User: Which surface of the target does this nanobody cover? The target is a bacterial BON domain-containing protein.

Target sequence: MADPADVEATKYLRREFNRRQIDVTQADLRVMHHVAYIRGSLKAYKGGPPDLRKECENIAGYLKQTGRVKDVVIDCSFRA

Starting nanobody: EVQLVESGGGLVQAGGSLRLSCVASGIIIEDTPIAWYRQPPGNERDWVATIYRAKIFYADSVKGRFTVSRDNAKNTLYLQMNSLEPEDTATYYCWDGWSEIWGQGTLVTVSS

Here is the predicted structure of the unmutated complex.
Amino acid sequence: MADPADVEATKYLRREFNRRQIDVTQADLRVMHHVAYIRGSLKAYKGGPPDLRKECENIAGYLKQTGRVKDVVIDCSFRA
Amino acid sequence: EVQLVESGGGLVQAGGSLRLSCVASGIIIEDTPIAWYRQPPGNERDWVATIYRAKIFYADSVKGRFTVSRDNAKNTLYLQMNSLEPEDTATYYCWDGWSEIWGQGTLVTVSS
């Protein structure tokens, strides 16, 4: 059952990836109970980050720092 | 097809302990976020805890009193509840985060 706060955090999570030119169409990004889950496959758009794994880790750190989530689980593959 | 079956609920005195089980079929519980929720009488369902792989997350209200564990060979999730209080009275459910399937629930009543 989706908590409204989790829904808002999920939207924020997806927006942050999009801002960095990361294609999330083959990924499953969700926040459940203040934990973000990043699963599936991520790919950078043209002009996106050169090191996608590092950028994903940077996004995770940013989300925790701003208090949007308590933790992030990165369980995805990275495609060039 | 995903099925989740809770058991182990019952009547227990305040300060007591109880262990709940959630047996899963149709999924591998290690590969999905599996959560415990509870619904106190006349209230909405509240999140209790989630386990995914080796990571376990707890609601603040139960941290230190409740422990989640998993037996992968039996595809079973457990909730060990210690230092129970009357406010812990609820129907307890397990929930698969990906499939969004709920179990039928098991009732825990904590008497003073």

Model: It covers a face made mostly of strands. The target's M32, V35, Y37 and V73 offer hydrophobic surface, with charged D28, R30, R39, D71 and D75 around them. Residues are numbered sequentially along each chain, without an antibody scheme. All structures and outcomes here come from computation, not measurement.

User: Each round mutates the best design so far, the template. Does R53F weaken or strengthen the association?

Model: It weakens it, by prediction. R53, in CDR2, forms a salt bridge with the target's D75, and the variant cannot be placed reliably on the target. Phenylalanine has no charge to offer a carboxylate, which probably explains the loss.

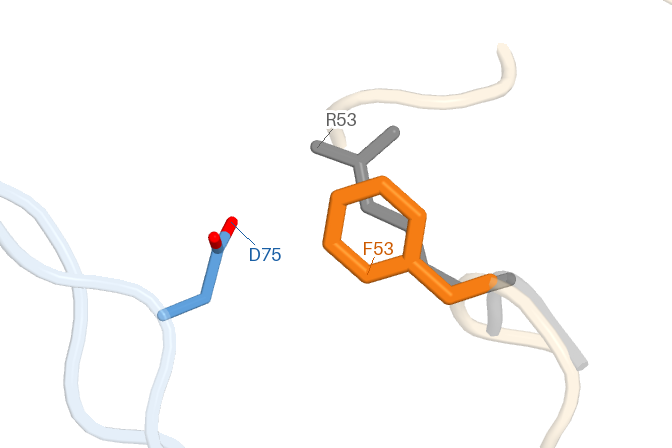
R53F beside the target's D75, with the old side chain gray, the new one orange and target residues blue. Here and below, any dashes link polar atoms that lie close in one sampled model; the description keeps to bonds found in a majority of the models.

User: Is T50L/K55S/E100T a stronger binder than the template, or a weaker one?

Model: A weaker one in the model. In CDR2, T50 grazes the target's Y37, and K55 its V72 and V73. E100, in CDR3, forms a salt bridge with the target's R30. Threonine cannot keep that charge pair, but with three mutations and no dependable pose, the cause stays open.

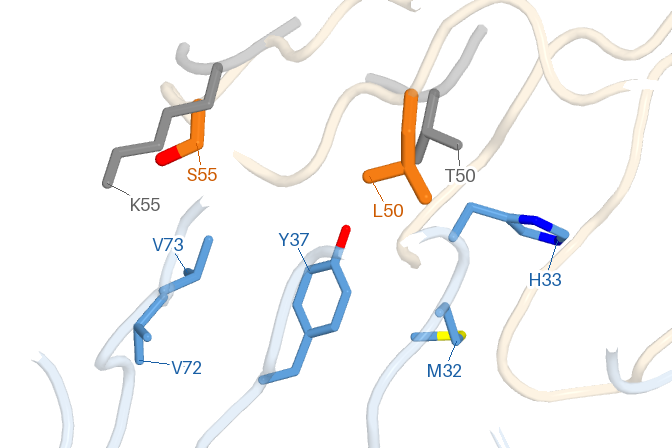
T50L and K55S with the target's M32, H33, Y37, V72 and V73.

User: With F57Y, does the binder become less sticky?

Model: No, it is predicted to become stickier, and this is the new template. F57, in CDR2, lies against the target's V35, D71 and V73. Tyrosine keeps the first two contacts and adds a hydrogen bond to D71, so its hydroxyl seems to suit this boundary between hydrophobic and acidic surface. The binder's K55 also gains a salt bridge to D71, although its K63 comes near the target's like-charged K70.

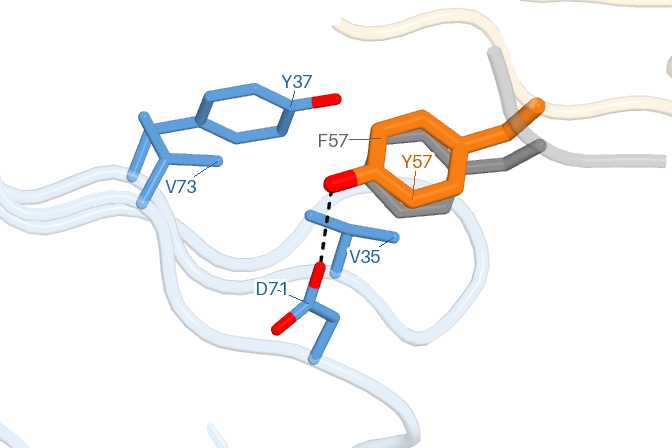
F57Y with the target's V35, Y37, D71 and V73.

User: After T50W/Y57V/E100W, does binding go down?

Model: Yes, predicted binding falls steeply, and no reliable pose emerges. Valine lacks the ring and hydroxyl that meet the target's V35 and D71. Tryptophan at 100 cannot form the salt bridge to R30, and at 50 it adds bulk where threonine only brushes the target's Y37. Any of these could contribute.

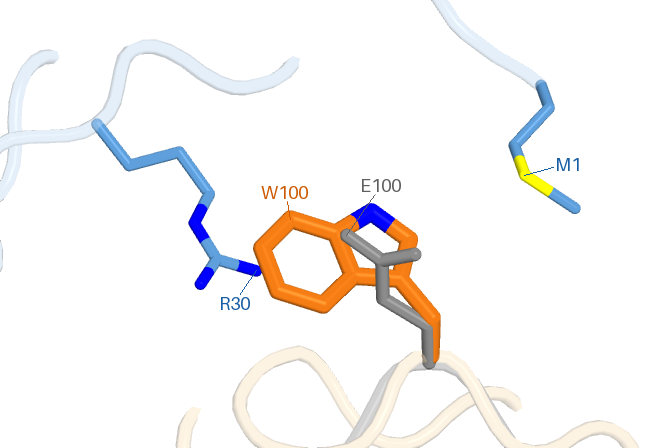
E100W laid onto the earlier design's pose, with the target's M1 and R30.

User: What would you expect from Y57A alone?

Model: Expect much weaker binding. The model no longer settles on a pose. Alanine is too short to replace the ring against the target's V35 and cannot hydrogen-bond to D71 through its side chain. This single mutation suggests that position 57 is an anchor.

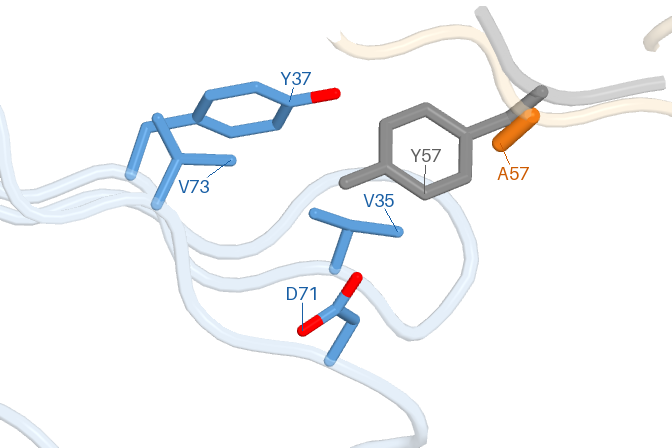
Y57A with the target's V35, Y37, D71 and V73.

User: Is P33V better, worse or the same for binding?

Model: Better, as computed, so it joins the template. This CDR1 position rests on the target's M32 and Y37 with either side chain. The binder's W98 gains contact with M32, while Y52 loses a hydrogen bond to the target's R39 and K55 loses its bridge to D71. Those contacts do not clearly explain the gain; valine may let the loop settle differently.

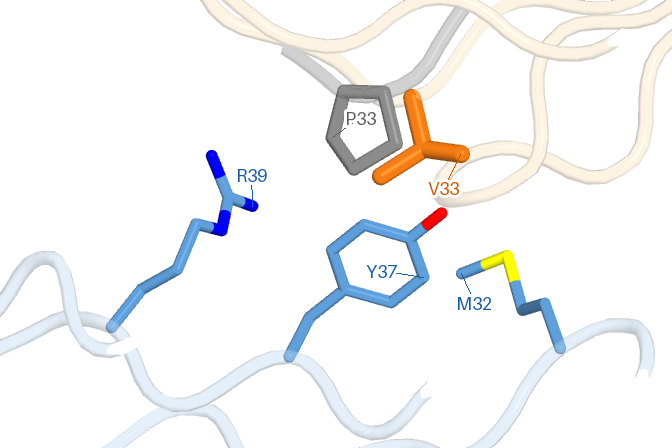
P33V with the target's M32, Y37 and R39.

User: Does D31K/Y52A/K55N weaken or strengthen the association?

Model: Neither, as far as the prediction shows, and the template stays. In CDR1, D31 has a backbone hydrogen bond to the target's R39, which K31 merely skims. In CDR2, Y52 touches the target's Y37, R39, V73 and D75, hydrogen-bonding to the last; alanine keeps only Y37. N55 settles against V73, and R53 lies closer along D75, perhaps compensating. The tyrosine seems less essential than its contacts suggest.

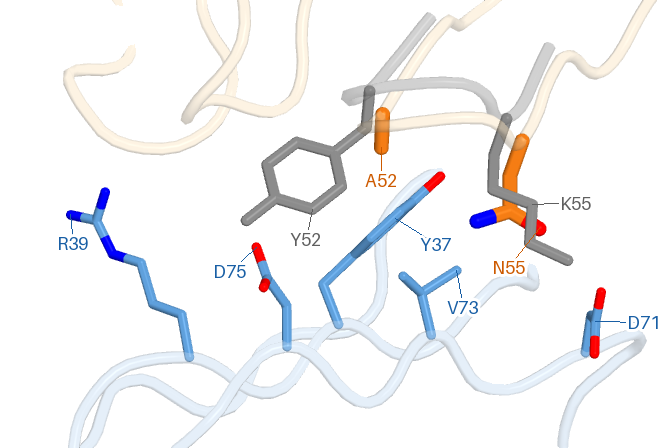
Y52A and K55N with the target's Y37, R39, D71, V73 and D75.

User: Is I34M/G97F/E100D a stronger binder or a weaker one?

Model: A weaker one, by prediction. In CDR3, F97 retains glycine's backbone hydrogen bond to the target's R30 and adds contact with R30, M32 and Y37. The binder's T50 gains contact with M32, while V33 and W98 lose it. The shorter D100 gives up the R30 salt bridge and only brushes the target's M1. Position 34, in CDR1, has no stable contact either way. The lost bridge is a plausible cause, but it is not isolated.

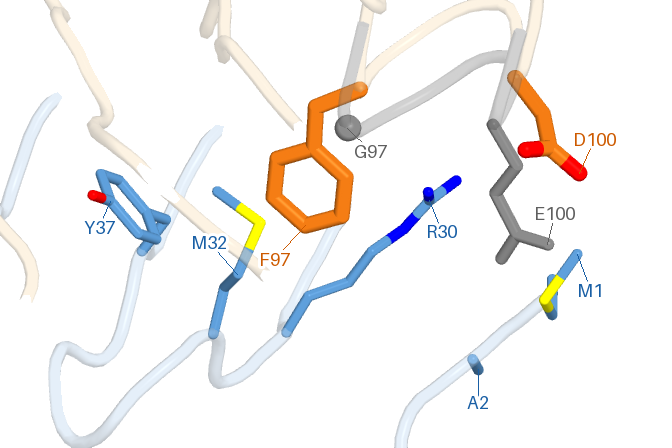
G97F and E100D with the target's M1, A2, R30, M32 and Y37.

User: With T32N/V33P/I56L, does the binder become less sticky?

Model: Yes, less sticky in the model. Position 32, in CDR1, still grazes the target's R39, position 33 still meets its M32 and Y37, and position 56, in CDR2, still has no lasting contact. The contacts offer no explanation, though the result agrees with the earlier preference for valine over proline.

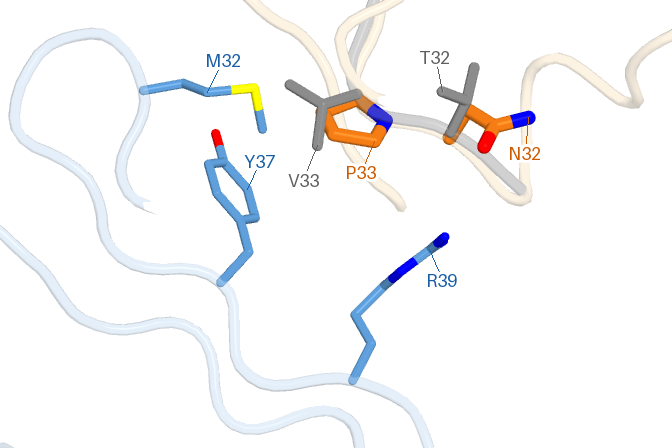
V33P and T32N with the target's M32, Y37 and R39.

User: After Y52W, does binding go down?

Model: Yes, predicted binding goes down. Tryptophan still lies against the target's Y37, V73 and D75, but loses the R39 contact and the hydrogen bond to D75. Alanine also lacks those and is tolerated alongside other mutations, so the larger ring may itself fit poorly.

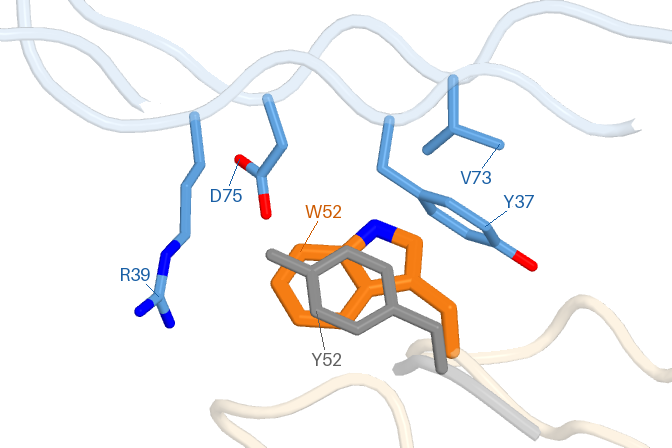
Y52W with the target's Y37, R39, V73 and D75.

User: What would you expect from D31K/Y52A/G97M?

Model: Expect stronger binding, and all three mutations enter the template. M97 keeps the backbone hydrogen bond to the target's R30 and lays a flexible hydrophobic side chain across R30, M32 and Y37. A52 retains only the target's Y37 and V73, and K31 trades the backbone bond to R39 for a slight touch on D75.

Elsewhere, K55 regains its bridge to D71, Y57 reaches V73 and W95 reaches R30, while V33 and W98 leave M32. D31K/Y52A is neutral when paired with K55N, which points toward methionine, although no variant tests it alone.

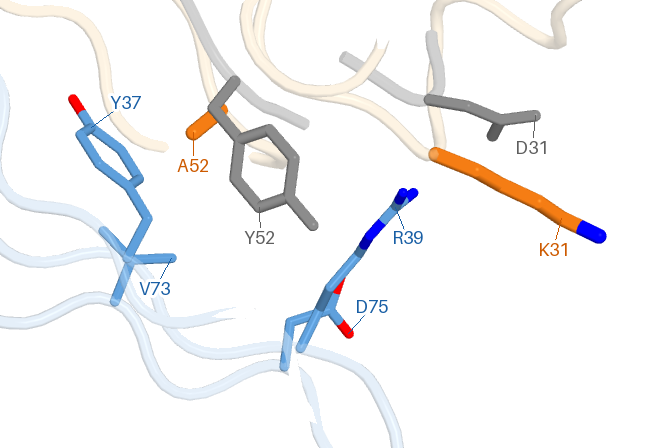
Y52A and D31K with the target's Y37, R39, V73 and D75.

User: Is I29L/K55N/S99G better, worse or the same?

Model: Better by prediction, and all three carry forward. N55 exchanges lysine's salt bridge with the target's D71 for contact with V73, so that bridge appears dispensable. Positions 29, in CDR1, and 99, in CDR3, make no stable contact before or after, but the binder's W98 now reaches the target's L29. Glycine might help the neighboring tryptophan settle, though the credit cannot be divided.

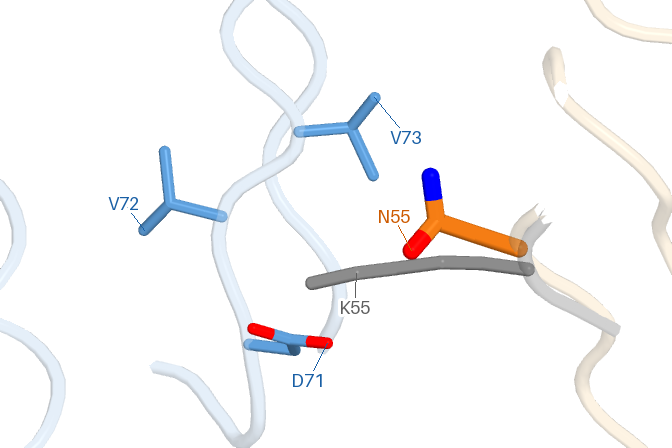
K55N with the target's D71, V72 and V73.

User: Does A35Y/Y57E/W98N weaken or strengthen the association?

Model: It weakens it greatly in the model, leaving no trustworthy pose. W98 spans the target's D28, L29, R30, Y37 and R39, an area asparagine cannot cover. Glutamate at 57 removes the ring and would put a negative charge near the target's D71. Tyrosine at 35, in CDR1, may crowd a spot where alanine just reaches the target's M32. Their separate effects are unknown.

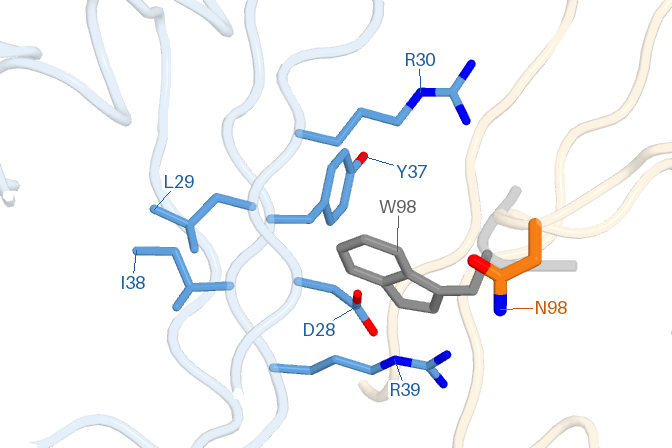
W98N laid onto the earlier design's pose, with the target's D28, L29, R30, Y37, I38 and R39.

User: Is L29V in the binder stronger or weaker than the template?

Model: Neither; it is predicted to bind about equally, so leucine stays. Neither side chain holds a contact with the target, which fits a conservative swap making little difference.

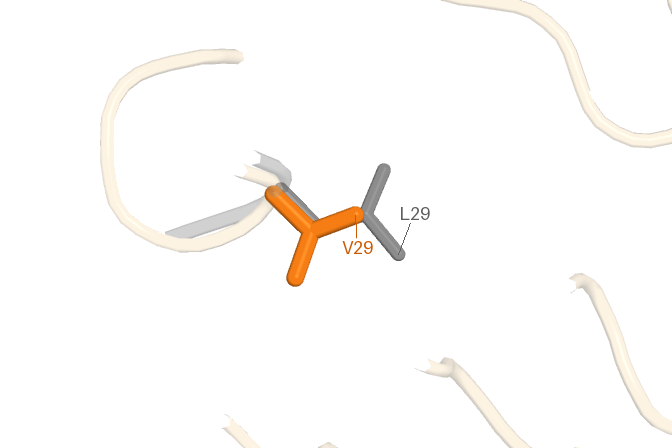
L29V, with no target residue close enough to be drawn.

User: With V33F, does the binder become less sticky?

Model: Yes, the prediction is less sticky. Valine touches the target's Y37, while phenylalanine also reaches V73 and D75. The binder's K31 gains a backbone hydrogen bond to R39, and T50 and Y57 meet the target's Y37, but T50 loses M32 and W95 loses R30. The ring may shift its neighbors into a poorer fit despite the added contacts.

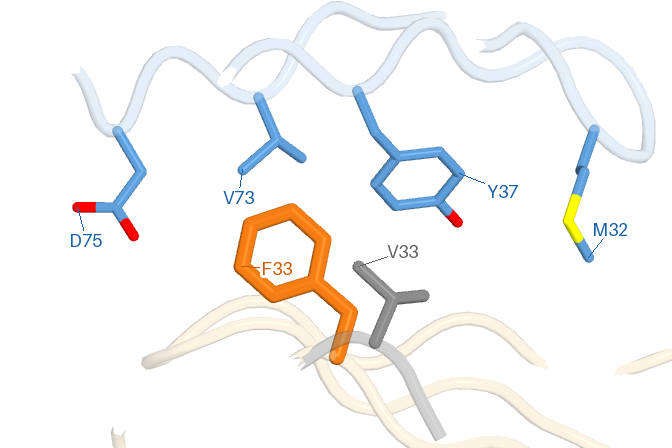
V33F with the target's M32, Y37, V73 and D75.

User: After T50L/A52W/W98E, does binding go down?

Model: Yes, computed binding drops sharply, and the pose becomes uncertain. In the template, T50 rests on the target's M32 and A52 on its Y37, and both grow bulkier here. Glutamate at 98 removes the broad ring covering the target's D28, L29, R30, Y37 and R39. Tryptophan at 52 is already unfavorable as a replacement for tyrosine, but no one mutation can be blamed here.

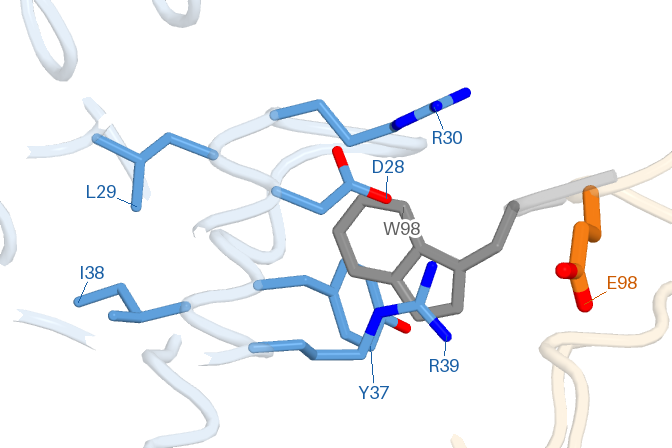
W98E with the target's D28, L29, R30, Y37, I38 and R39.

User: Which design is best overall, and what does this target want?

Model: The best carries I29L/D31K/P33V/Y52A/K55N/F57Y/G97M/S99G. It is predicted to bind far better than the start, with a confidently modelled interface.

Final nanobody: EVQLVESGGGLVQAGGSLRLSCVASGIILEKTVIAWYRQPPGNERDWVATIARANIYYADSVKGRFTVSRDNAKNTLYLQMNSLEPEDTATYYCWDMWGEIWGQGTLVTVSS

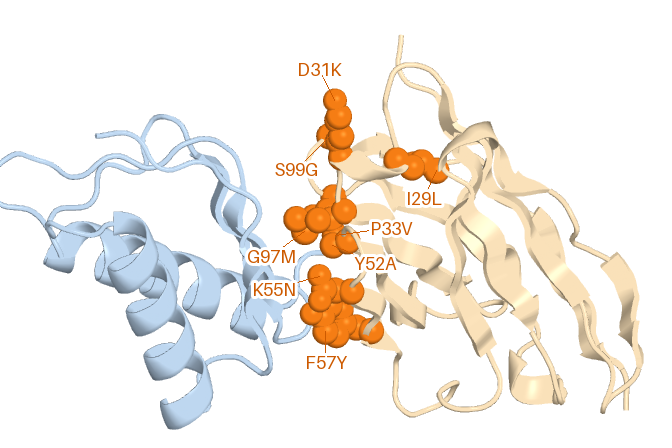
The final complex, with the target pale blue, the binder pale orange and side chains that differ from the start as orange spheres.

The predictions favor tyrosine at binder position 57, covering the target's V35 and V73 while hydrogen-bonding to D71, and arginine at 53, paired with D75. At 33 they favor valine over proline or phenylalanine, against the target's Y37.

With support only from combined mutations, they also favor M97 across the target's R30, M32 and Y37, a broad W98 beside it, and E100 paired with R30. The binder's W95 meets R30 and M32, and its framework Y37 and W47 meet the target's H33, though these go untested.

They argue against losing the ring at 57 or the charge at 53, and against bulkier rings at 33 and 52. Every variant that enlarges T50 or replaces W98 or E100 also fares worse, always alongside other mutations, so those are best kept.